# Side-chain requirements for a minibinder against a Bartonella type IV secretion system protein

The site studied here, on a type IV secretion system protein from an unclassified Bartonella, posed a problem of mixed chemistry. Its methionines, prolines and branched hydrophobic residues lay among charged side chains and exposed loop backbone, so a binder had to cover nonpolar surface without depriving polar groups of partners. All structures and binding effects described below were predicted by computation, and none was measured.

Target sequence: MRNWLIGARTVYVDMRAEQDLINQTYSMTLPQSPAYRMLVEYHQQNDPYSRSANETVEVQVNAVIAISDDTWQIEWTETTRARTGAVNETKLWQATATVILATPKTEQQMMSNPIGLFVKQFAWTPRL

Starting 76-residue minibinder: SLKKLMLEIIILLRKIIKEIIKSGASEKEIEEIIKEVKKKLYEAAKGKSEKFSKFVDKALDQFEDQVEFIIEARKQ

A model of the two together, with the target as the first chain:
Amino acid sequence: MRNWLIGARTVYVDMRAEQDLINQTYSMTLPQSPAYRMLVEYHQQNDPYSRSANETVEVQVNAVIAISDDTWQIEWTETTRARTGAVNETKLWQATATVILATPKTEQQMMSNPIGLFVKQFAWTPRL
Amino acid sequence: SLKKLMLEIIILLRKIIKEIIKSGASEKEIEEIIKEVKKKLYEAAKGKSEKFSKFVDKALDQFEDQVEFIIEARKQ
């Protein structure tokens, strides 16, 4: 779960490292699910490759709460920095995510998501 | 086969995660479990292909991530 969130929200200056984070998050997002559609829309509106030209975003997970067997609440801080290293913003966030376990069936799935943990639904919002 | 060995490792890691959840193992006990799992999987990867070694690295990364997630949830 932490790695899914970090990959979705982190912005690195290194394009290859950023691509690896994005790929990790999508490999843990259930295809044809509400989570997959929301994540695609989020990244279309907040393209991390365009953002990395001007800023970085560092994610620090602050709290994890088990709501149920398959639903988690996560709270984290995002620190947005200019390319100069100056902090532009520090923002608190929270999310609720619902997950499933699905055994990988292909070698490619075993290589990318061996545990077979997938996010099928999530919602995130800034905290005040 | 290599695919069969990979699947056996996946099943083992999932079982260990479930046992950690069920048992209520302490943070110290969990750290020892992680150490033993890493030792076994790296030993199993010795002399294997680069592909299998990358699989072991990824599987251990996910395993540690999920176990650390459980530890964090218990602190709440």

The binder met the target with its first and third helices. Helix 1 lay against target Met110 and the preceding loop, while helix 3 ran from target Met111 past Pro114 to the strand residues Val64, Trp72 and Ile74. Each mutant carried mutations in the binder and was compared with the template, the best design up to that point.

## 1. Positions 55, 63, 72 and 73

The mutant combining F55R, F63Y, E72L and A73V was predicted to bind far worse than the starting design. It could not be placed reliably on the target. In the template, binder Phe55 had rested on target Met110, Met111 and Pro114, and binder Glu72 on target Val64; the other two residues made only marginal contact. Putting a charge on that nonpolar patch was a plausible cause, although it was not tested alone.

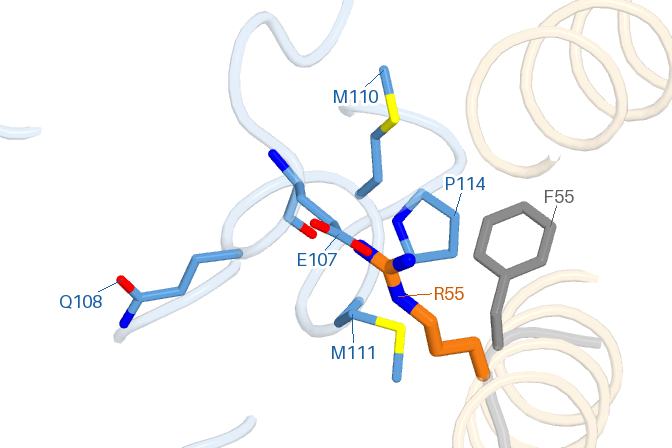
F55R near target Met110, Met111 and Pro114, with the mutant laid onto the template's pose; in close-ups the old side chain is gray, the new one orange and target residues blue. These views use one predicted model apiece and draw its polar contacts as dashes; only those that persist from model to model count as bonds in the text.

## 2. Positions 51, 54, 58 and 65

With K51T, K54R, K58R and D65S, all in helix 3, computed binding went down. Binder Lys51 had formed a salt bridge with target Glu107, and binder Asp65 a hydrogen bond to the backbone of target Met1; the shorter replacements kept neither. Both new arginines lay against target Met111, with position 58 leaving target Pro114. The added packing apparently failed to offset these losses.

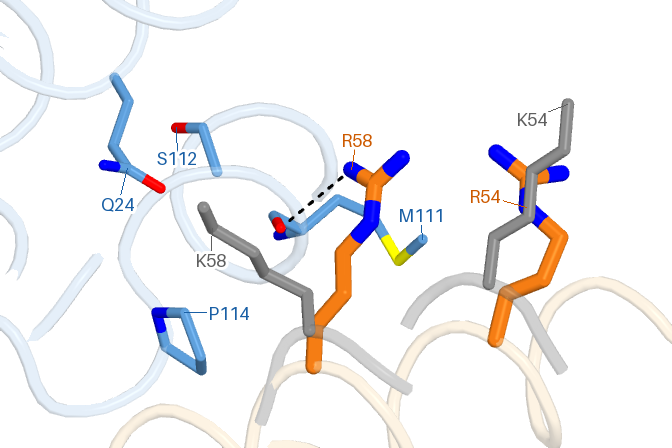
K58R and K54R beside target Met111, Ser112 and Pro114.

## 3. Position 14

The single mutation R14Q made the design far superior by the score. In helix 1, Arg14 had hydrogen-bonded to target Thr103 and to the backbone of target Ala102 and Ile115. Glutamine gave up Thr103, kept both backbone bonds and packed against target Leu101 and Ile115. Binder Ile17, Lys18 and Ile21 gained contacts with target Ile115, Leu101 and Asp69, respectively, although binder Gln62 lost its hydrogen bonds to target Asn113 and Ile115.

A shorter, neutral amide probably satisfied the backbone while letting helix 1 settle against its hydrophobic surroundings. This mutant became the template.

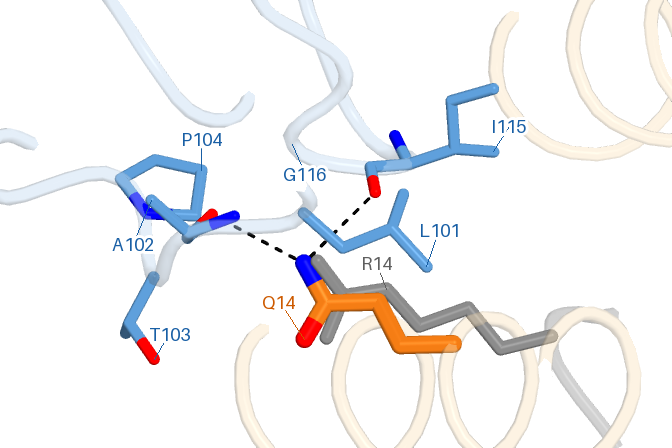
R14Q among target Leu101, Ala102, Thr103 and Ile115.

## 4. Positions 17, 18, 62 and 66

The modelled interface deteriorated sharply with I17M, K18Q, Q62N and Q66M. Binder Met17 only grazed target Ile115, where isoleucine had packed against both it and Leu101, while binder Gln18 stayed on Leu101. In helix 3, Asn62 lost contact with target Pro114 and the hydrogen bond that glutamine now made to the backbone of target Ser112. Binder Met66 lost both target Ile115 and a bond to the backbone of target Met1. Thinner coverage around Ile115 may have contributed, but no one mutation could be blamed.

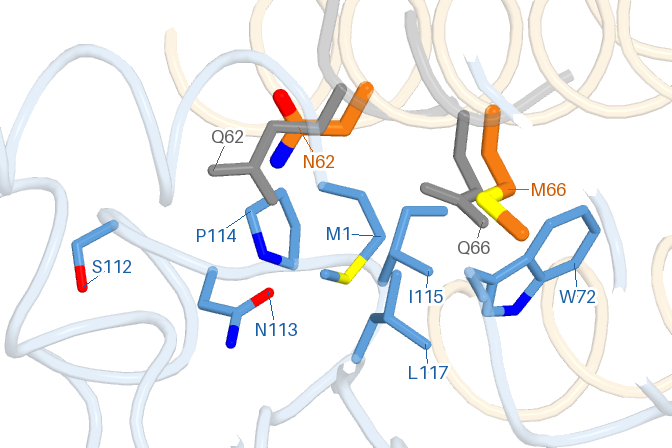
Q62N and Q66M with target Met1, Ser112, Pro114, Ile115 and Leu117.

## 5. Positions 19, 21, 62 and 73

The mutant carrying E19L, I21V, Q62M and A73G was expected to be a stronger binder. Binder Met62 traded the hydrogen bond to target Ser112 for broader packing, adding target Met28 and Asn113 to Pro114 and Ile115. Binder Gly73 gave up alanine's contacts with target Val64 and Trp72 but formed a backbone-to-backbone hydrogen bond with target Ala66. Binder Val21 stayed on target Asp69, and position 19 had no stable contact before or after.

Flexible methionine seemed suited to this largely nonpolar surface, and glycine may have allowed a closer approach to the strand, though neither was isolated. All four mutations passed into the new template.

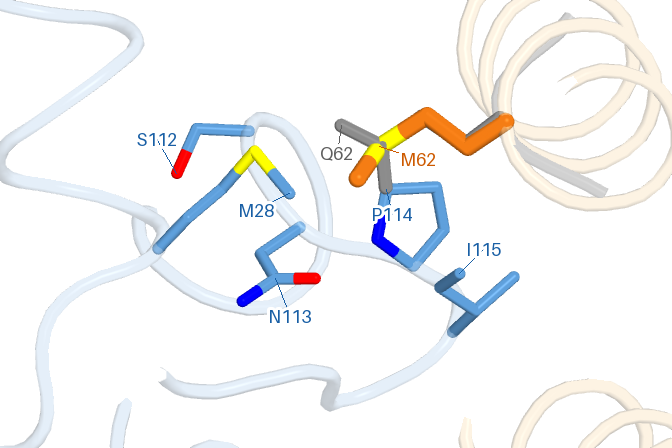
Q62M beside target Met28, Asn113, Pro114 and Ile115.

## 6. Positions 58, 65, 69 and 73

Computed binding fell steeply on introducing K58F, D65S, F69I and G73L. Binder Phe69 had spanned target Met1, Arg2, Val64, Trp72 and Ile74, whereas isoleucine reached only Trp72. Binder Leu73 touched target Ala66 without the backbone bond, and binder Ser65 lost aspartate's hydrogen bond to target Asn3. Although binder Phe58 added contact with target Ser112, helix 1 loosened from target Ile115 and Asp69, suggesting that the whole binder had shifted.

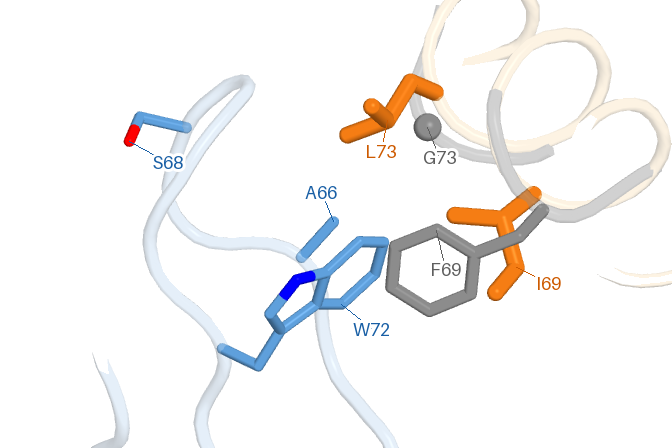
F69I and G73L near target Ala66, Ser68 and Trp72, with the old binder laid onto the new pose.

## 7. Positions 18, 51, 66 and 69

Together, K18A, K51H, Q66M and F69L gave a design far inferior by the score. Binder Ala18 no longer reached target Leu101, and binder His51 made a hydrogen bond to target Glu107 in place of the salt bridge. Binder Met66 kept its packing but could not bond to the backbone of target Met1. Binder Leu69 lost target Trp72 and Ile74; like isoleucine, it covered only part of the surface that the aromatic ring had occupied.

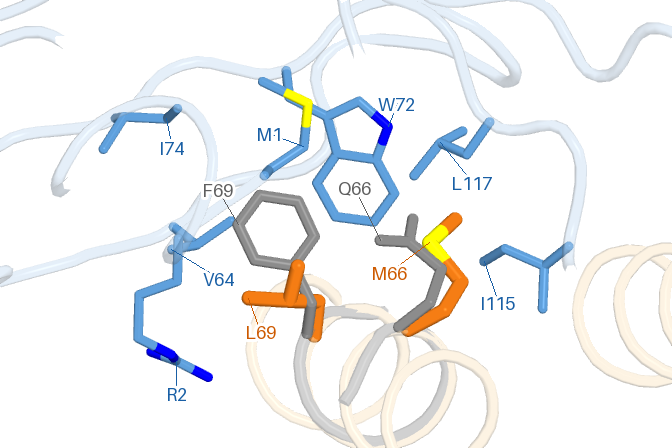
F69L and Q66M with target Met1, Val64, Trp72, Ile74 and Leu117.

## 8. Positions 51, 55, 59 and 72

The combination of K51E, F55W, A59W and E72I was predicted to bind much worse. No dependable binding arrangement emerged, so only the old contacts offered clues. The mutations removed the partners in two salt bridges, binder Lys51 with target Glu107 and binder Glu72 with target Arg2. The two tryptophans may also have crowded target Pro114, which binder Phe55 and the small Ala59 had both touched.

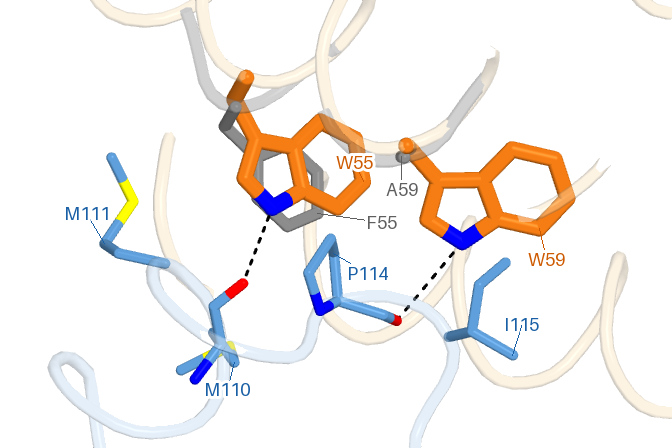
F55W and A59W beside target Met110, Met111 and Pro114.

## 9. Positions 13, 70, 72 and 73

Under L13V, I70E, E72K and G73A, the modelled interface deteriorated greatly. Binder Val13 stayed on target Ile115, and binder Glu70 came against target Trp72. Binder Lys72 exchanged the salt bridge to target Arg2 for a hydrogen bond to the backbone of target Val61. Binder Ala73 packed widely on the strands but lost the backbone bond to target Ala66. Since earlier templates had accommodated alanine here, the charge changes were also suspect. Additional packing evidently did not guarantee a better prediction.

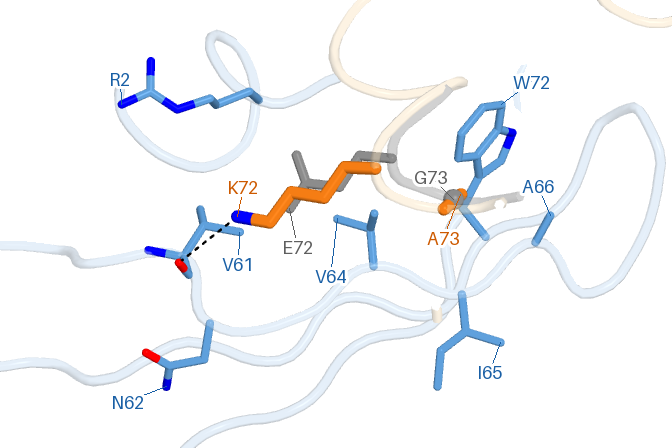
G73A and E72K with target Arg2, Val61, Val64, Ala66 and Trp72.

## 10. Position 69

F69R alone yielded what was expected to be a much weaker binder. Arginine still touched target Val64 and Trp72, but lost Met1 and Ile74 and brought its positive charge close to target Arg2. Binder Asp65, Gln66 and Glu72 all lost their polar interactions with the target's N-terminus. Repulsion and poorer hydrophobic coverage probably acted together, and the phenyl ring appeared to support the polar network around it.

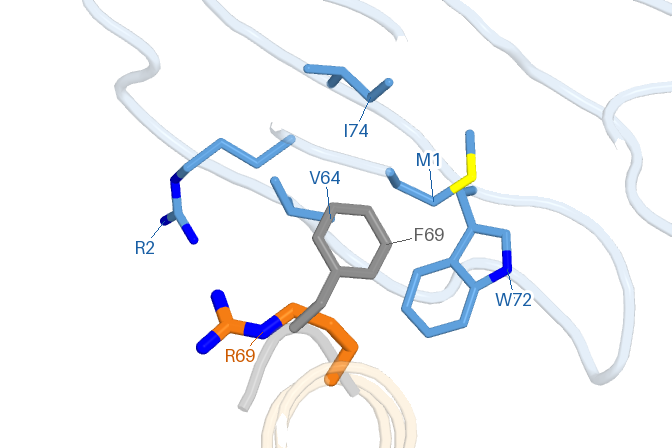
F69R among target Met1, Arg2, Val64, Trp72 and Ile74.

## 11. Position 13

L13I left computed binding essentially unchanged. Either isomer packed from helix 1 against target Ile115, although binder Gln66 lost its contact with that residue. The position seemed indifferent to this change in branching, and leucine was retained.

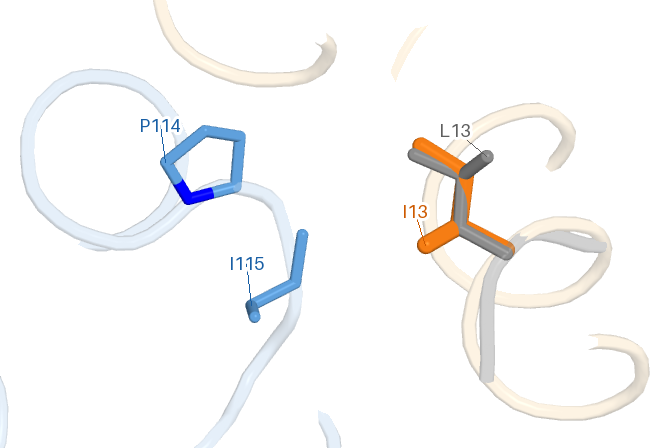
L13I next to target Pro114 and Ile115.

## 12. Positions 14, 54, 58 and 65

The mutant with Q14T, K54Y, K58L and D65M scored as markedly inferior to the template. Its position on the target remained unresolved. Threonine was probably too short to bridge the backbone of target Ala102 and Ile115, as both glutamine and arginine had done. However, binder Asp65, which bonded to target Asn3, and the lysines near target Met111 and Pro114 were replaced too, leaving the cause uncertain.

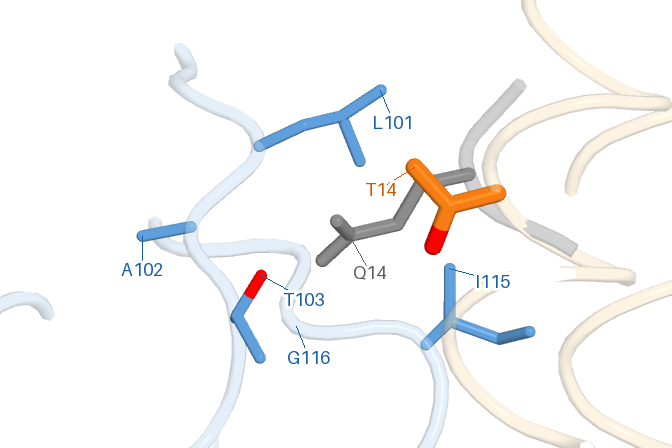
Q14T beside target Leu101, Ala102 and Ile115.

## 13. Positions 3, 7, 22 and 76

With K3I, L7A, K22R and Q76N, the design was predicted to bind about as well as the template, which was kept. Binder Ile3 added target Glu107 to its contact with Met110, while binder Ala7 largely withdrew from Met110. Position 22 remained marginal to target Asp69. In the binder's terminal loop, Asn76 hydrogen-bonded to the backbone of target Val64 and packed against Ile65. These peripheral changes either mattered little or cancelled out.

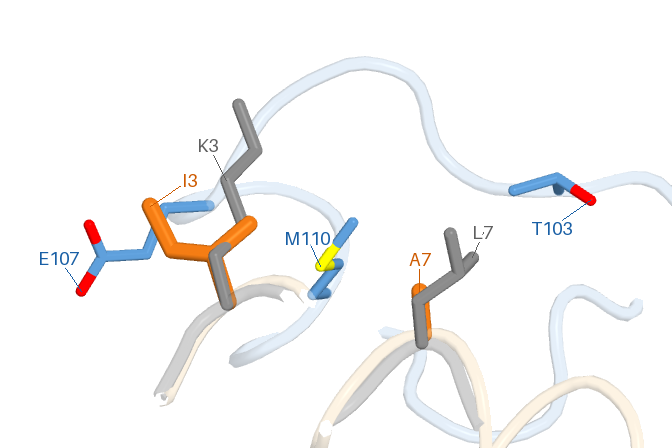
K3I and L7A near target Thr103, Glu107 and Met110.

## 14. Position 76

On its own, Q76N was about equal to the template by the score and was not adopted. Glutamine had only brushed target Val64 and Ile65, whereas asparagine again bonded to the backbone of the first and packed against the second. A bond at an exposed chain end competes with water, which may explain the lack of benefit.

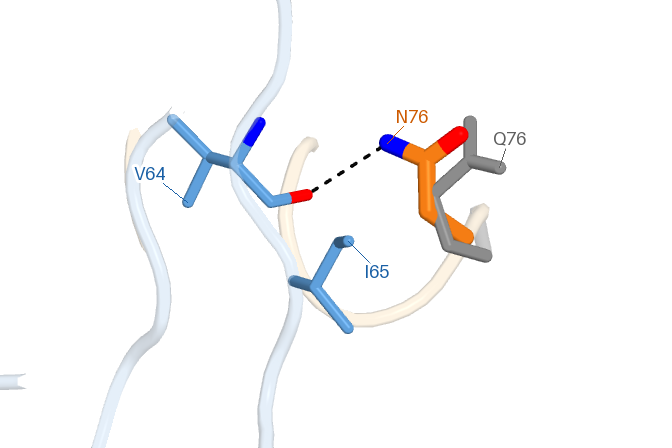
Q76N alongside target Val64 and Ile65.

## 15. Position 7

Computed binding also held level with L7A alone, and the template stood. Alanine lost most of leucine's contact with target Met110, and binder Leu13 left target Ile115, but binder Lys3 gained contacts with target Thr106 and the Lys105 backbone. Leucine seemed dispensable, perhaps because binder Met6, Ile10 and Phe55 also covered Met110.

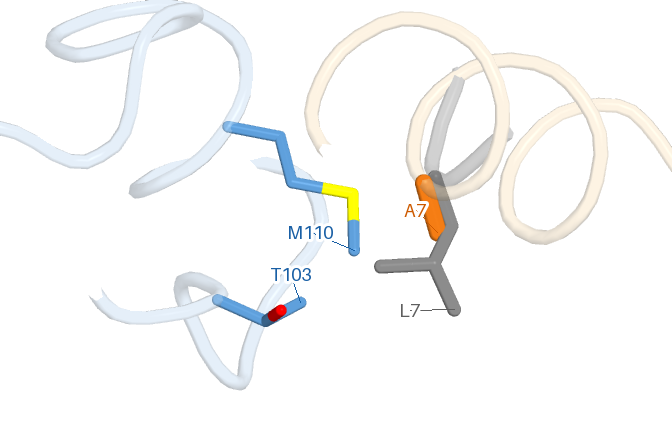
L7A near target Thr103 and Met110.

## 16. Position 68

E68D neither improved nor worsened the modelled interface appreciably, and was not carried forward. Neither residue at this helix 3 position made lasting contact with the target, and the charge was conserved.

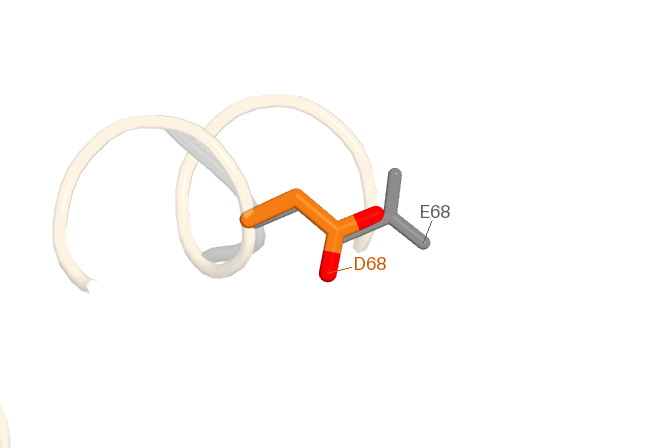
E68D, with no target residue close enough to be drawn.

## 17. Positions 10, 13, 22 and 62

The mutant bearing I10L, L13K, K22R and M62I was expected to be a far weaker binder. It yielded no credible complex. Binder Ile10, Leu13 and Met62 had all converged on target Ile115, so a new charge and two reshaped side chains may have disrupted one cluster. K22R, already seen in a neutral mutant, was a less likely cause.

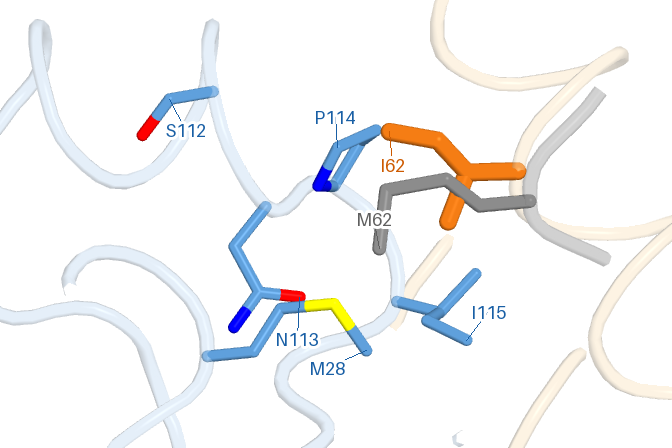
M62I near target Met28, Pro114 and Ile115, with the mutant laid onto the template's pose.

## 18. Positions 10, 66, 72 and 76

Computed binding dropped heavily with I10R, Q66L, E72L and Q76E. Again, no trustworthy placement was found. Binder Ile10 had nestled among target Pro104, Met110, Pro114 and Ile115, a setting presumably ill suited to a charge. Leucines at binder positions 66 and 72 could not reproduce the polar interactions with target Met1 and Arg2, while position 76 had been marginal. The individual costs could not be separated.

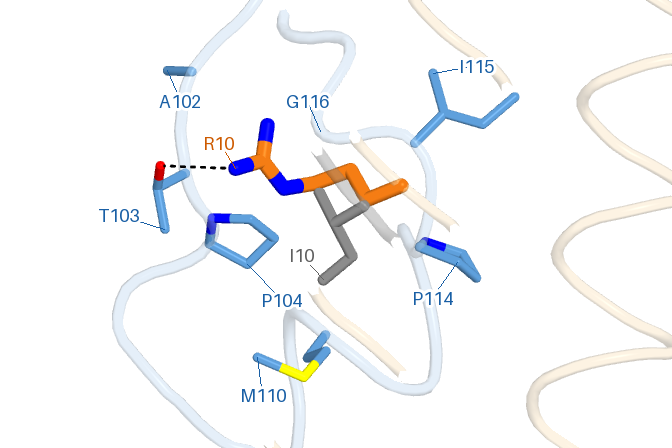
I10R among target Pro104, Met110, Pro114 and Ile115.

## The final design and the requirements of the site

The best design was mutant 5, which carried R14Q, E19L, I21V, Q62M and A73G. It was predicted to bind far better than the starting design, and its interface was modelled with confidence.

Final sequence: SLKKLMLEIIILLQKIIKLIVKSGASEKEIEEIIKEVKKKLYEAAKGKSEKFSKFVDKALDMFEDQVEFIIEGRKQ

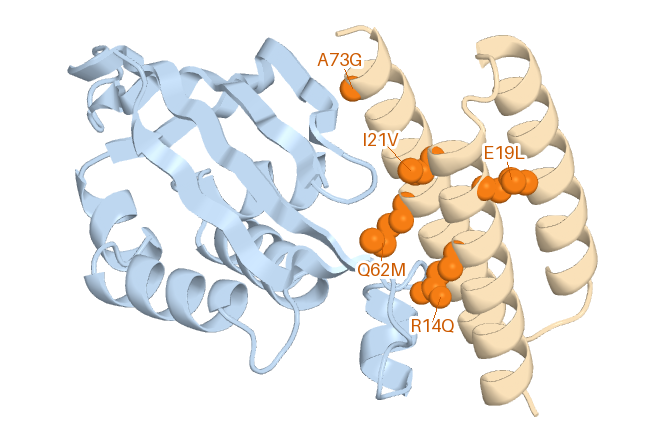
The whole final complex, with the target pale blue, the binder pale orange and side chains that differ from the start as orange spheres.

Single mutations gave the firmest guidance. The predictions favored glutamine over arginine at binder position 14, bridging the backbone of target Ala102 and Ile115. They also favored phenylalanine at binder position 69, across target Met1, Val64, Trp72 and Ile74, where arginine placed a like charge beside target Arg2.

Combined mutations suggested a preference for a hydrophobic cover over target Met110, Pro114 and Ile115, supplied by binder Ile10, Leu13, Ile17, Phe55, a small Ala59 and a flexible Met62. Around it, the favored designs paired binder Lys51 with target Glu107 and binder Glu72 with target Arg2, kept hydrogen-bonding side chains at binder positions 65 and 66, and let binder Gly73 approach target Ala66. Binder positions 7, 68 and 76 tolerated the changes tried, as did position 13 with isoleucine. On balance, the predictions favored avoiding charge or excess bulk in the hydrophobic center, smaller aliphatic replacements for binder Phe69, and removal or reversal of the flanking charges.